# Side-chain changes in an antibody Fv against a bacterial thioesterase

The target is a bacterial thioesterase, an enzyme that hydrolyzes thioester bonds. The site spans several strands, their neighboring loops and a glutamine-rich stretch of helix.

Target sequence: MLAKLPMAYLAGLRIATLTSELASVTIPYKYINKNPFNSIYFACLSMAAELSTGALCMMYVYRAHPAISMLVVHMEADFTKKAVGTITFTCQDGQLIQQAVETTKAAGQGVTVTATSIGTDERGEQVAIFRYTWSLKAKTGS

Starting Fv: VH: QVQLQESGPGLVKPSQTLSLTCSFSGFSLTDSNYAAGWIRQPSGKGLEWLAHIFSSDAKLYNPSLKSRLTISKDTSKNQVSLKITSVTAADTAVYFCARRNSKRRVLDSWGQGTLVTVSS VL: DIQMTQSTSSLSASVGDRVTITCRASQSVDNYLNWYQQKPGKAVKLLIYWASSLESGVPSRFSGSGSGTDYTLTISSLQQEDFATYFCQQNFALHWTFGQGTKLEIK

The two are predicted to dock like this:
């Protein structure tokens, strides 16, 4: 998976956990990820947060019948603390995403689902909150 | 009907490990719509969330306690367990298990609680 | 950590009264706010989830409101069985936290 995401690979993102309910992605503090204020650049935080929500989506759409497309259509973020050290982005919306996948399969129409990813520092303190809205659409077999 | 029953040692000496078990009926720990968790309440005080375990065995811990906490499950017995190492008097509390509805993120069923006292 | 504060630890009221219980979060919890009822010797009971949604089987005299940092549980006409301790809880963060509780007592 990360081999097909060169920016994520270069930034050092790792998928630490991926289950039916929960995904977590780590992003290290690195020179290439830093902003001028000695914390992680917000775009790199966004990439890690997106991957934590997207990994859950990919897991549920993988080899689905019918095939399901996925696309980010909206995102928003709140930054609550300076992001220093390794940050872990955790999304616990696996069941919400699974429901959206079943809905698009049943209805044959696109659905959206908004998944929340929370970034925590090494002390467990929250540094950022991202909400990603994914569009999921089952492809018609005709 | 969903029923949850805590079982614990009652009395534990300081520095020892506190072990708790929760037996569930009326739903399965393999059902991915639910998770199980532990909450505690010191006498006359508020509630403190400790941990959740999901059907996939993914776990979330209270970060202030996570170095001392271990949550586990035995799906064949429909039981969830919690261990707290190196206990002190501050760990004296009523311990509750609860069922978490994963989509709503709520504790929709609770046990009656079991008192654990840490005393020499 | 998101601290949840219930500024009133004890509240006295009579049957039939309209009662409000308040809860304040140290930062916005975006309506990820639940209310629970605790009685001695009984299992804790979920009343309200997502700030204002009533749990199945909970009487309609219970309602929740609020947004951002400030939330309220209201009992429109207090009944004998409503004397209990009430807790707010945020499920916005990964680390769930509860308020200290508000004990509702007979006047």
């Amino acid at each position: 998976m990360l081999a097909k995401l060169p920016m994520a690979y270069l930034a050092g993102l790792r998928i630490a956990t991926l289950t039916s309910e929960l995904a977590s992605v780590t992003i290290p503090y690195k020179y290439i990820n830093k902003n001028p204020f000695n914390s992680i650049y917000f775009a790199c935080l966004s990439m890690a947060a997106e991957l934590s929500t997207g990994a859950l989506c990919m897991m549920y759409v993988y080899r689905a019948h019918p095939a399901i497309s996925m696309l980010v259509v909206h995102m928003e973020a709140d930054f609550t603390k300076k992001a220093v050290g390794t940050i872990t982005f955790t999304c616990q919306d696996g069941q919400l995403i699974q429901q959206a996948v079943e809905t698009t399969k049943a209805a044959g129409q696109g659905v959206t689902v908004t998944a929340t990813s929370i970034g925590t520092d090494e002390r467990g303190e929250q540094v950022a909150i991202f909400r990603y809205t994914w569009s999921l659409k089952a492809k018609t077999g005709s | 009907q969903v029923q949850l029953q805590e079982s614990g040692p009652g009395l534990v000496k300081p520095s020892q490990t506190l072990s708790l078990t929760c037996s569930f009926s009326g739903f399965s720990l393999t059902d991915s719509n639910y998770a199980a968790g532990w909450i505690r309440q010191p006498s006359g005080k508020g509630l403190e969330w400790l941990a959740h375990i999901f059907s996939s065995d993914a776990k979330l811990y209270n970060p202030s306690l996570k170095s001392r906490l271990t949550i586990s499950k035995d799906t064949s017995k429909n039981q969830v367990s919690l261990k707290i190492t190196s206990v002190t008097a501050a760990d004296t509390a009523v311990y509750f298990c609860a069922r978490r509805n994963s989509k709503r993120r709520v504790l929709d069923s609770w046990g009656q609680g079991t008192l654990v006292t840490v005393s020499s | 950590d998101i601290q949840m504060t219930q500024s009133t630890s004890s509240l006295s009221a009579s049957v039939g009264d309209r009662v409000t219980i308040t809860c304040r979060a140290s930062q916005s919890v975006d309506n990820y706010l639940n209310w629970y009822q605790q009685k001695p010797g009984k299992a804790v009971k979920l009343l309200i989830y997502w700030a204002s949604s009533l749990e199945s089987g909970v009487p309609s005299r219970f309602s929740g409101s609020g947004s951002g940092t400030d939330y309220t549980l209201t009992i429109s006409s207090l009944q004998q069985e409503d004397f209990a301790t009430y807790f707010c809880q945020q499920n916005f963060a990964l680390h769930w936290t509860f308020g200290q509780g508000t004990k509702l007592e007979i006047k």

All structures and binding outcomes here are computed predictions, and none is measured. HC and LC mark the binder's heavy and light chains, and numbering runs sequentially along each chain. Each variant is made from the parent sequence, meaning the best design so far.

In the starting model, CDR-H2 lies against target T19, E21 and L22. CDR-H3 meets the target's loop at Q92 and D93 and its helix at Q95 and Q99, while CDR-L3 rests on target T90, Q92, I118 and I129.

Variant 1. LC L94→F, placed in the parent sequence, shifts predicted binding unfavorably. This CDR-L3 leucine sits against target T90, Q92 and I118. The variant cannot be placed reliably on the target, so its contacts are unknown, but a rigid aromatic ring may be too large for the space. The leucine stays.

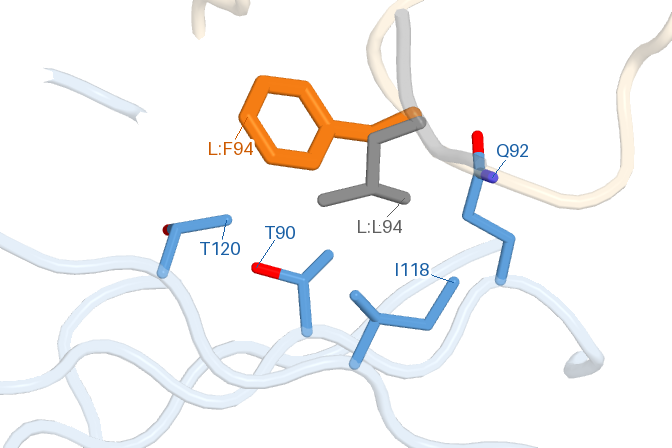
LC L94→F beside target T90, Q92, I118 and T120, with the old side chain gray, the new one orange and target residues blue. Here and below, any dashes link polar atoms that lie close in one sampled model; the description keeps to bonds found in a majority of the models.

Variant 2. Following HC S56→H and HC R100→W, predicted affinity falls sharply relative to the parent sequence. HC S56 in CDR-H2 hydrogen-bonds to target T19 and E21, and HC R100 in CDR-H3 to target Q92. Bulky rings could disrupt either polar contact, but the modelled complex is uncertain and the two effects cannot be separated. Neither change is kept.

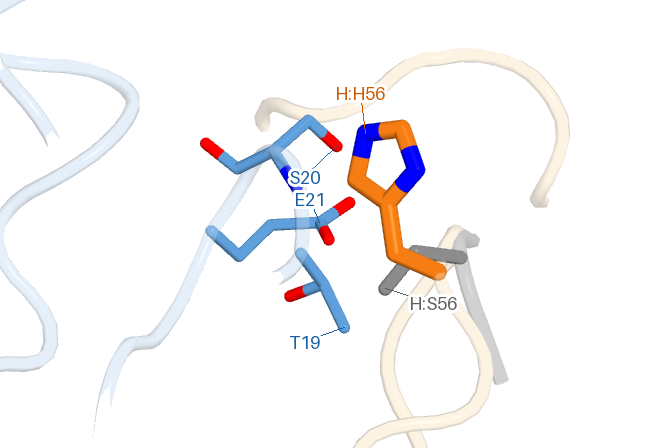
HC S56→H, overlaid on the parent's pose, with target T19, S20 and E21.

Variant 3. With HC S56→L and LC F92→L in place, modelled binding is much weaker than for the parent sequence. Leucine lacks the hydroxyl that HC S56 offers to target T19 and E21, and the CDR-L3 change removes a ring that lies on target I129. No dependable structure emerges, and this pair alone cannot show which loss matters. Both changes are dropped.

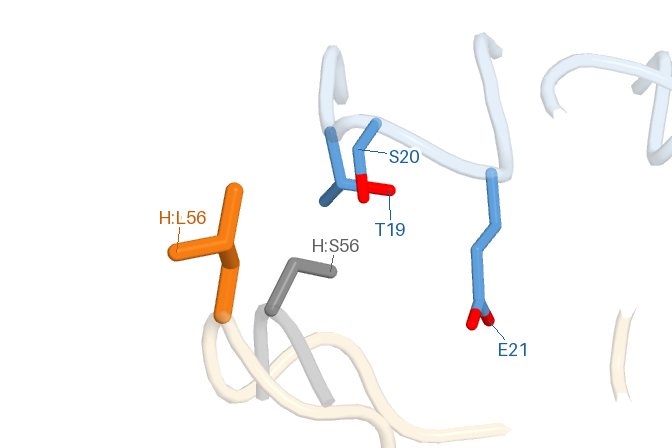
HC S56→L near target T19, S20 and E21.

Variant 4. With HC N33→I and HC R105→V, predicted binding suffers badly. HC N33 in CDR-H1 only grazes target Q95, whereas HC R105 in CDR-H3 lies against target Q92 and forms a salt bridge with D93. Losing that charge pair is the likelier cause, although the changes come together and the new contacts are unresolved. The parent sequence stands.

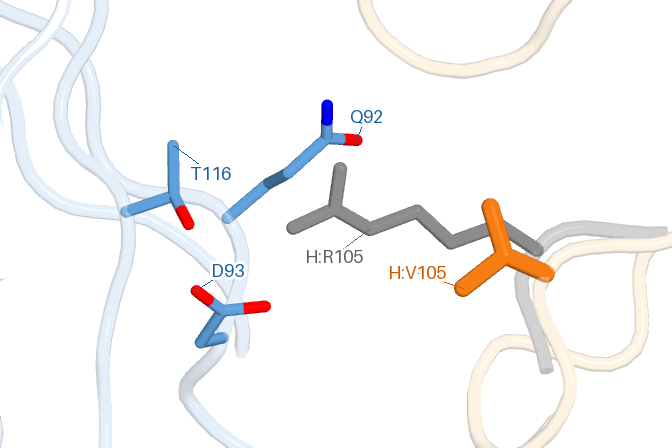
HC R105→V, overlaid on the parent's pose, with target Q92, D93 and T116.

Variant 5. Between LC L94→I and the parent sequence, the predicted advantage goes to the parent by a wide margin. Isoleucine matches leucine in size but branches closer to the backbone. Although the variant's placement is uncertain, the result suggests that the surface formed by target T90, Q92 and I118 selects for shape as well as hydrophobicity. Leucine is retained.

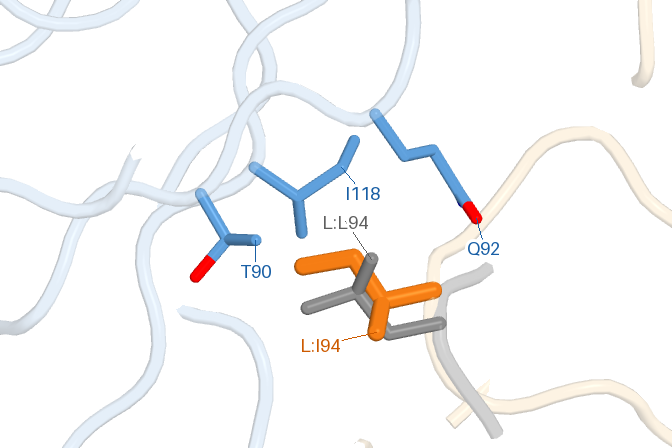
LC L94→I with target T90, Q92 and I118.

Variant 6. HC F54→R behaves in the prediction as a severely compromised binder. This CDR-H2 phenylalanine rests against target E21. An arginine might seem a natural partner for that glutamate, yet no well-defined complex results. The flat ring may supply packing that a flexible, charged chain cannot, and it remains in the parent sequence.

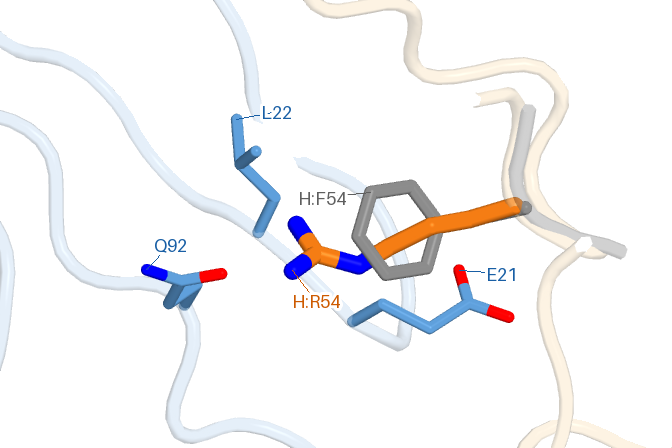
HC F54→R, overlaid on the parent's pose, with target E21, L22 and Q92.

Variant 7. HC S55→A and HC S102→N, placed together in the parent sequence, shift predicted binding favorably. In CDR-H2, alanine gives up the serine's side-chain hydrogen bond to target E21 but preserves the backbone one, so that hydroxyl appears dispensable. In CDR-H3, asparagine lies against target Q95 as serine does. These contacts do not explain the gain, and neither change can take sole credit. Both are carried forward.

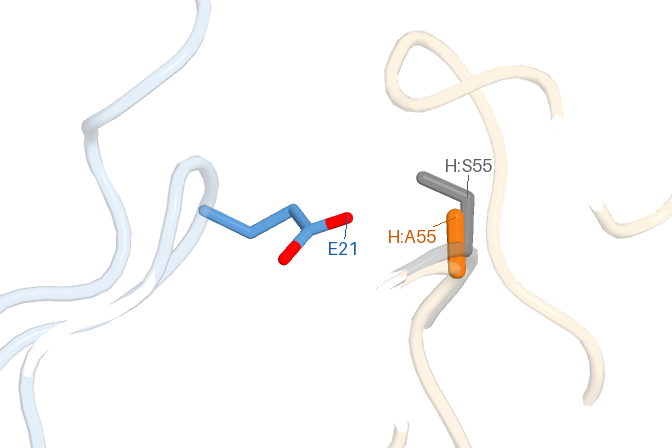
HC S55→A next to target E21.

Variant 8. After HC A55→M and HC S56→Q, computed affinity decreases greatly from that of the parent sequence. Both parent residues make backbone hydrogen bonds with target E21, which requires a close approach. Longer side chains plausibly crowd this turn of CDR-H2, though there is no trustworthy structure to confirm it. The variant is set aside.

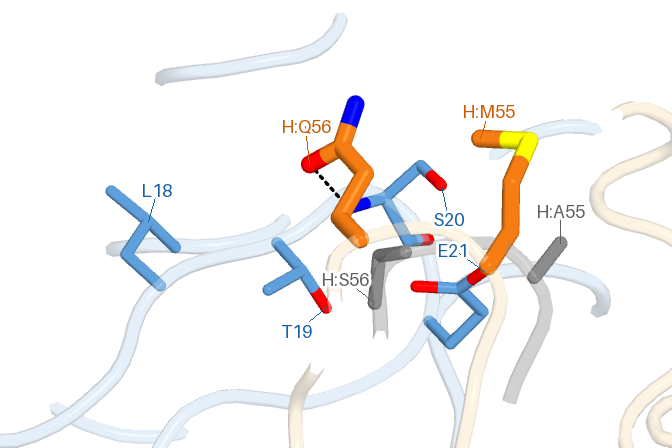
HC A55→M and HC S56→Q with target L18, T19, S20 and E21.

Variant 9. With HC N33→K and LC E55→Q in place, expected binding is about the same as for the parent sequence. Lysine, like asparagine, only brushes target Q95, and LC position 55 in CDR-L2 makes no lasting contact either way. Neighboring HC S32 gains a hydrogen bond to target Q95 without evident net benefit. Neither change is adopted.

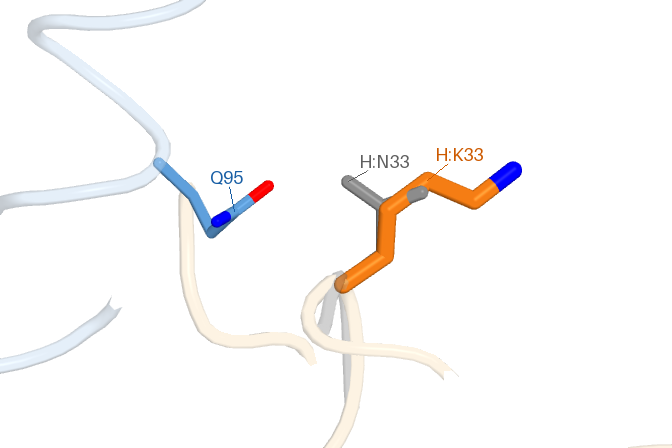
HC N33→K near target Q95.

Variant 10. As for HC K103→F, predicted binding is essentially unaffected. The CDR-H3 lysine lies along target Q95 and Q99, and the ring keeps both contacts while reaching L96. HC S32 also gains a backbone hydrogen bond to target Q95, and LC F92 meets target T116. Extra contacts evidently need not improve a design, and the parent sequence keeps its lysine.

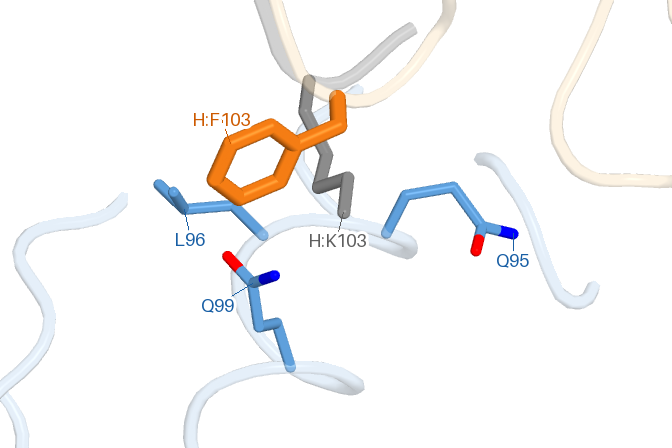
HC K103→F with target Q95, L96 and Q99.

Variant 11. Comparing LC F92→L with the parent sequence gives the predicted advantage to the variant. Leucine still touches target I129, and new hydrogen bonds join LC Y32 to target T116 and HC S32 to target S20. The smaller side chain may let the Fv settle differently against the strands. This result also points to HC S56→L as the likely problem in variant 3, although the parent there differs. LC L92 is carried forward.

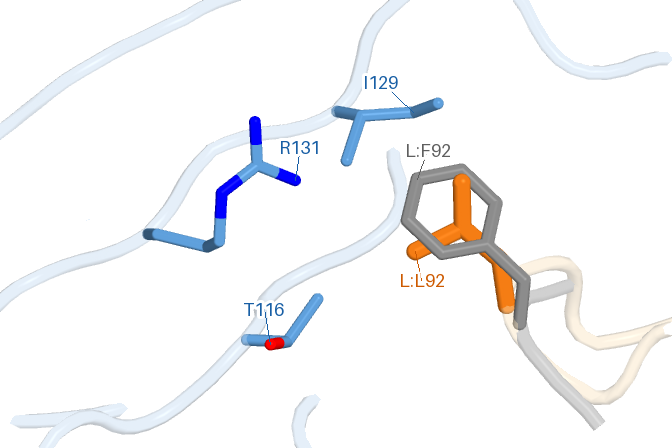
LC F92→L with target T116, I129 and R131.

Variant 12. The variant bearing HC S56→T and HC R100→T is modelled as a far poorer binder than the parent sequence. Threonine keeps a hydroxyl at HC 56 but adds a methyl group near target T19 and E21. At HC 100 it is probably too short to reach target Q92. With the bound geometry unresolved, either change could be responsible, and neither is kept.

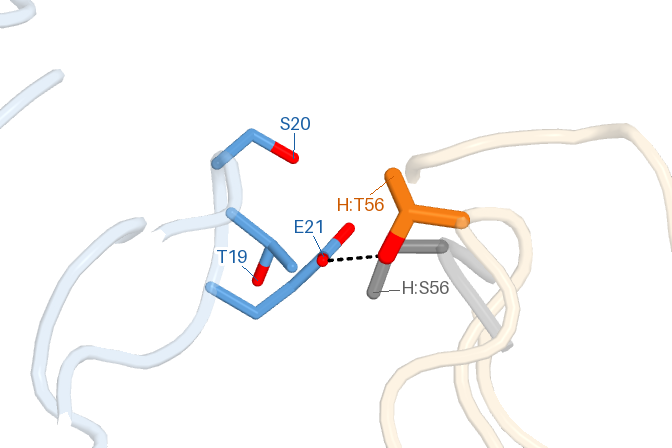
HC S56→T beside target T19, S20 and E21.

Variant 13. Placing HC F54→N and LC Q27→S in the parent sequence shifts predicted binding strongly for the worse. HC F54 now covers target E21 and L22, while LC Q27 in CDR-L1 merely skims target T80, Q126 and I129. The new contacts are uncertain, but loss of the ring is the likelier cause, in line with variant 6. The parent sequence is unchanged.

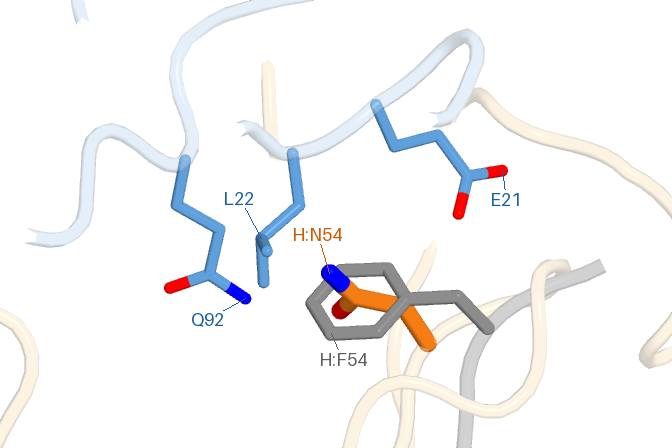
HC F54→N with target E21, L22 and Q92.

Variant 14. Following LC E55→Q alone, predicted affinity stays near that of the parent sequence. Neither side chain engages the target steadily, which probably explains why removing the charge matters little, as in variant 9. The glutamate stays.

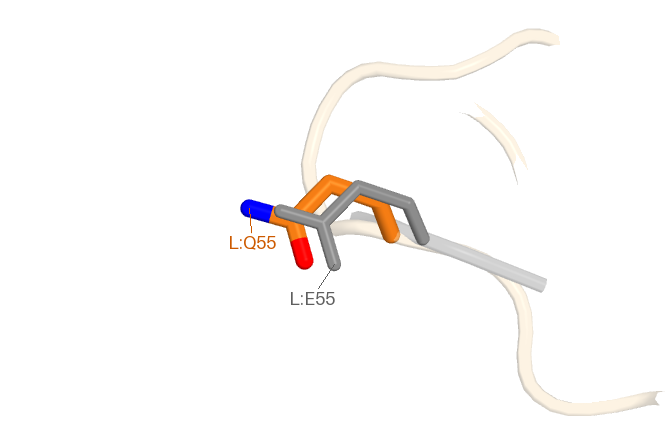
LC E55→Q, with no target residue close enough to be drawn.

Variant 15. With HC K103→Y and LC N91→S in place, predicted binding is stronger than for the parent sequence. Tyrosine adds target L96 to the lysine's contacts with Q95 and Q99, and the CDR-L3 serine lightly touches target Q92, where asparagine has no stable contact. HC S32 trades its hydrogen bond to target S20 for a backbone one to Q95, while LC D30 settles against target R131 and LC L92 against target T116. Hydrogen bonds from HC S56 to target T19 and from LC Y32 to target T116 disappear. Phenylalanine reaches the same helix residues in variant 10 without a gain, so the benefit could come from tyrosine's hydroxyl, the serine or their setting in this parent. Both changes are kept.

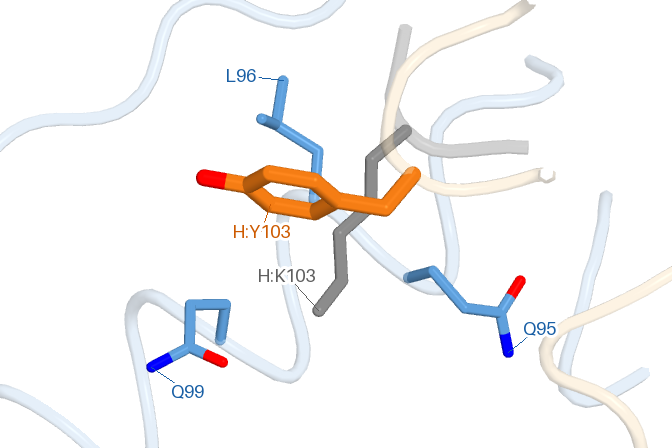
HC K103→Y with target Q95, L96 and Q99.

Variant 15 is the best design overall, with a confidently modelled interface and far better predicted binding than the start. It carries HC S55→A, HC S102→N, HC K103→Y, LC N91→S and LC F92→L.

Final Fv: VH: QVQLQESGPGLVKPSQTLSLTCSFSGFSLTDSNYAAGWIRQPSGKGLEWLAHIFASDAKLYNPSLKSRLTISKDTSKNQVSLKITSVTAADTAVYFCARRNNYRRVLDSWGQGTLVTVSS VL: DIQMTQSTSSLSASVGDRVTITCRASQSVDNYLNWYQQKPGKAVKLLIYWASSLESGVPSRFSGSGSGTDYTLTISSLQQEDFATYFCQQSLALHWTFGQGTKLEIK

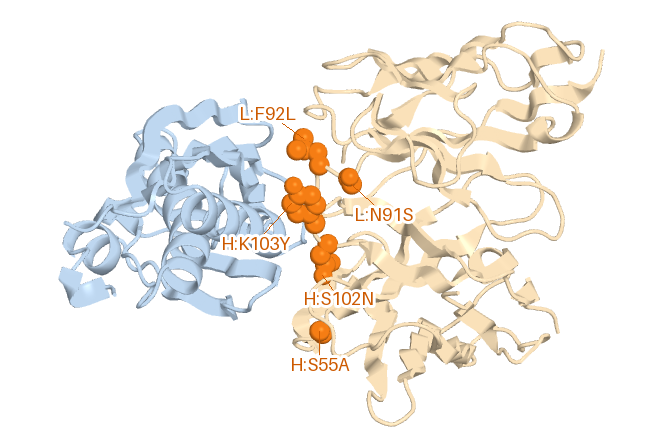
The whole final complex, with the target pale blue, the binder pale orange and side chains that differ from the start as orange spheres.

Against target T19, E21 and L22, the predictions favor a phenylalanine ring at HC 54 followed by small residues, HC A55 and S56, that allow backbone hydrogen bonding to E21. At target Q92 and D93, they favor keeping the long, charged HC R100 and R105 for a hydrogen bond and a salt bridge. The best design meets the target helix with HC N102 and Y103, although an aromatic ring at HC 103 is not sufficient alone. On the target strands, leucine is preferred at both LC 92 and LC 94, and LC D30 pairs with target R131.

The predictions most directly disfavor phenylalanine or isoleucine at LC 94 and arginine at HC 54. They also argue against enlarging HC S56 or replacing HC R100 or R105, though that evidence comes only from paired changes.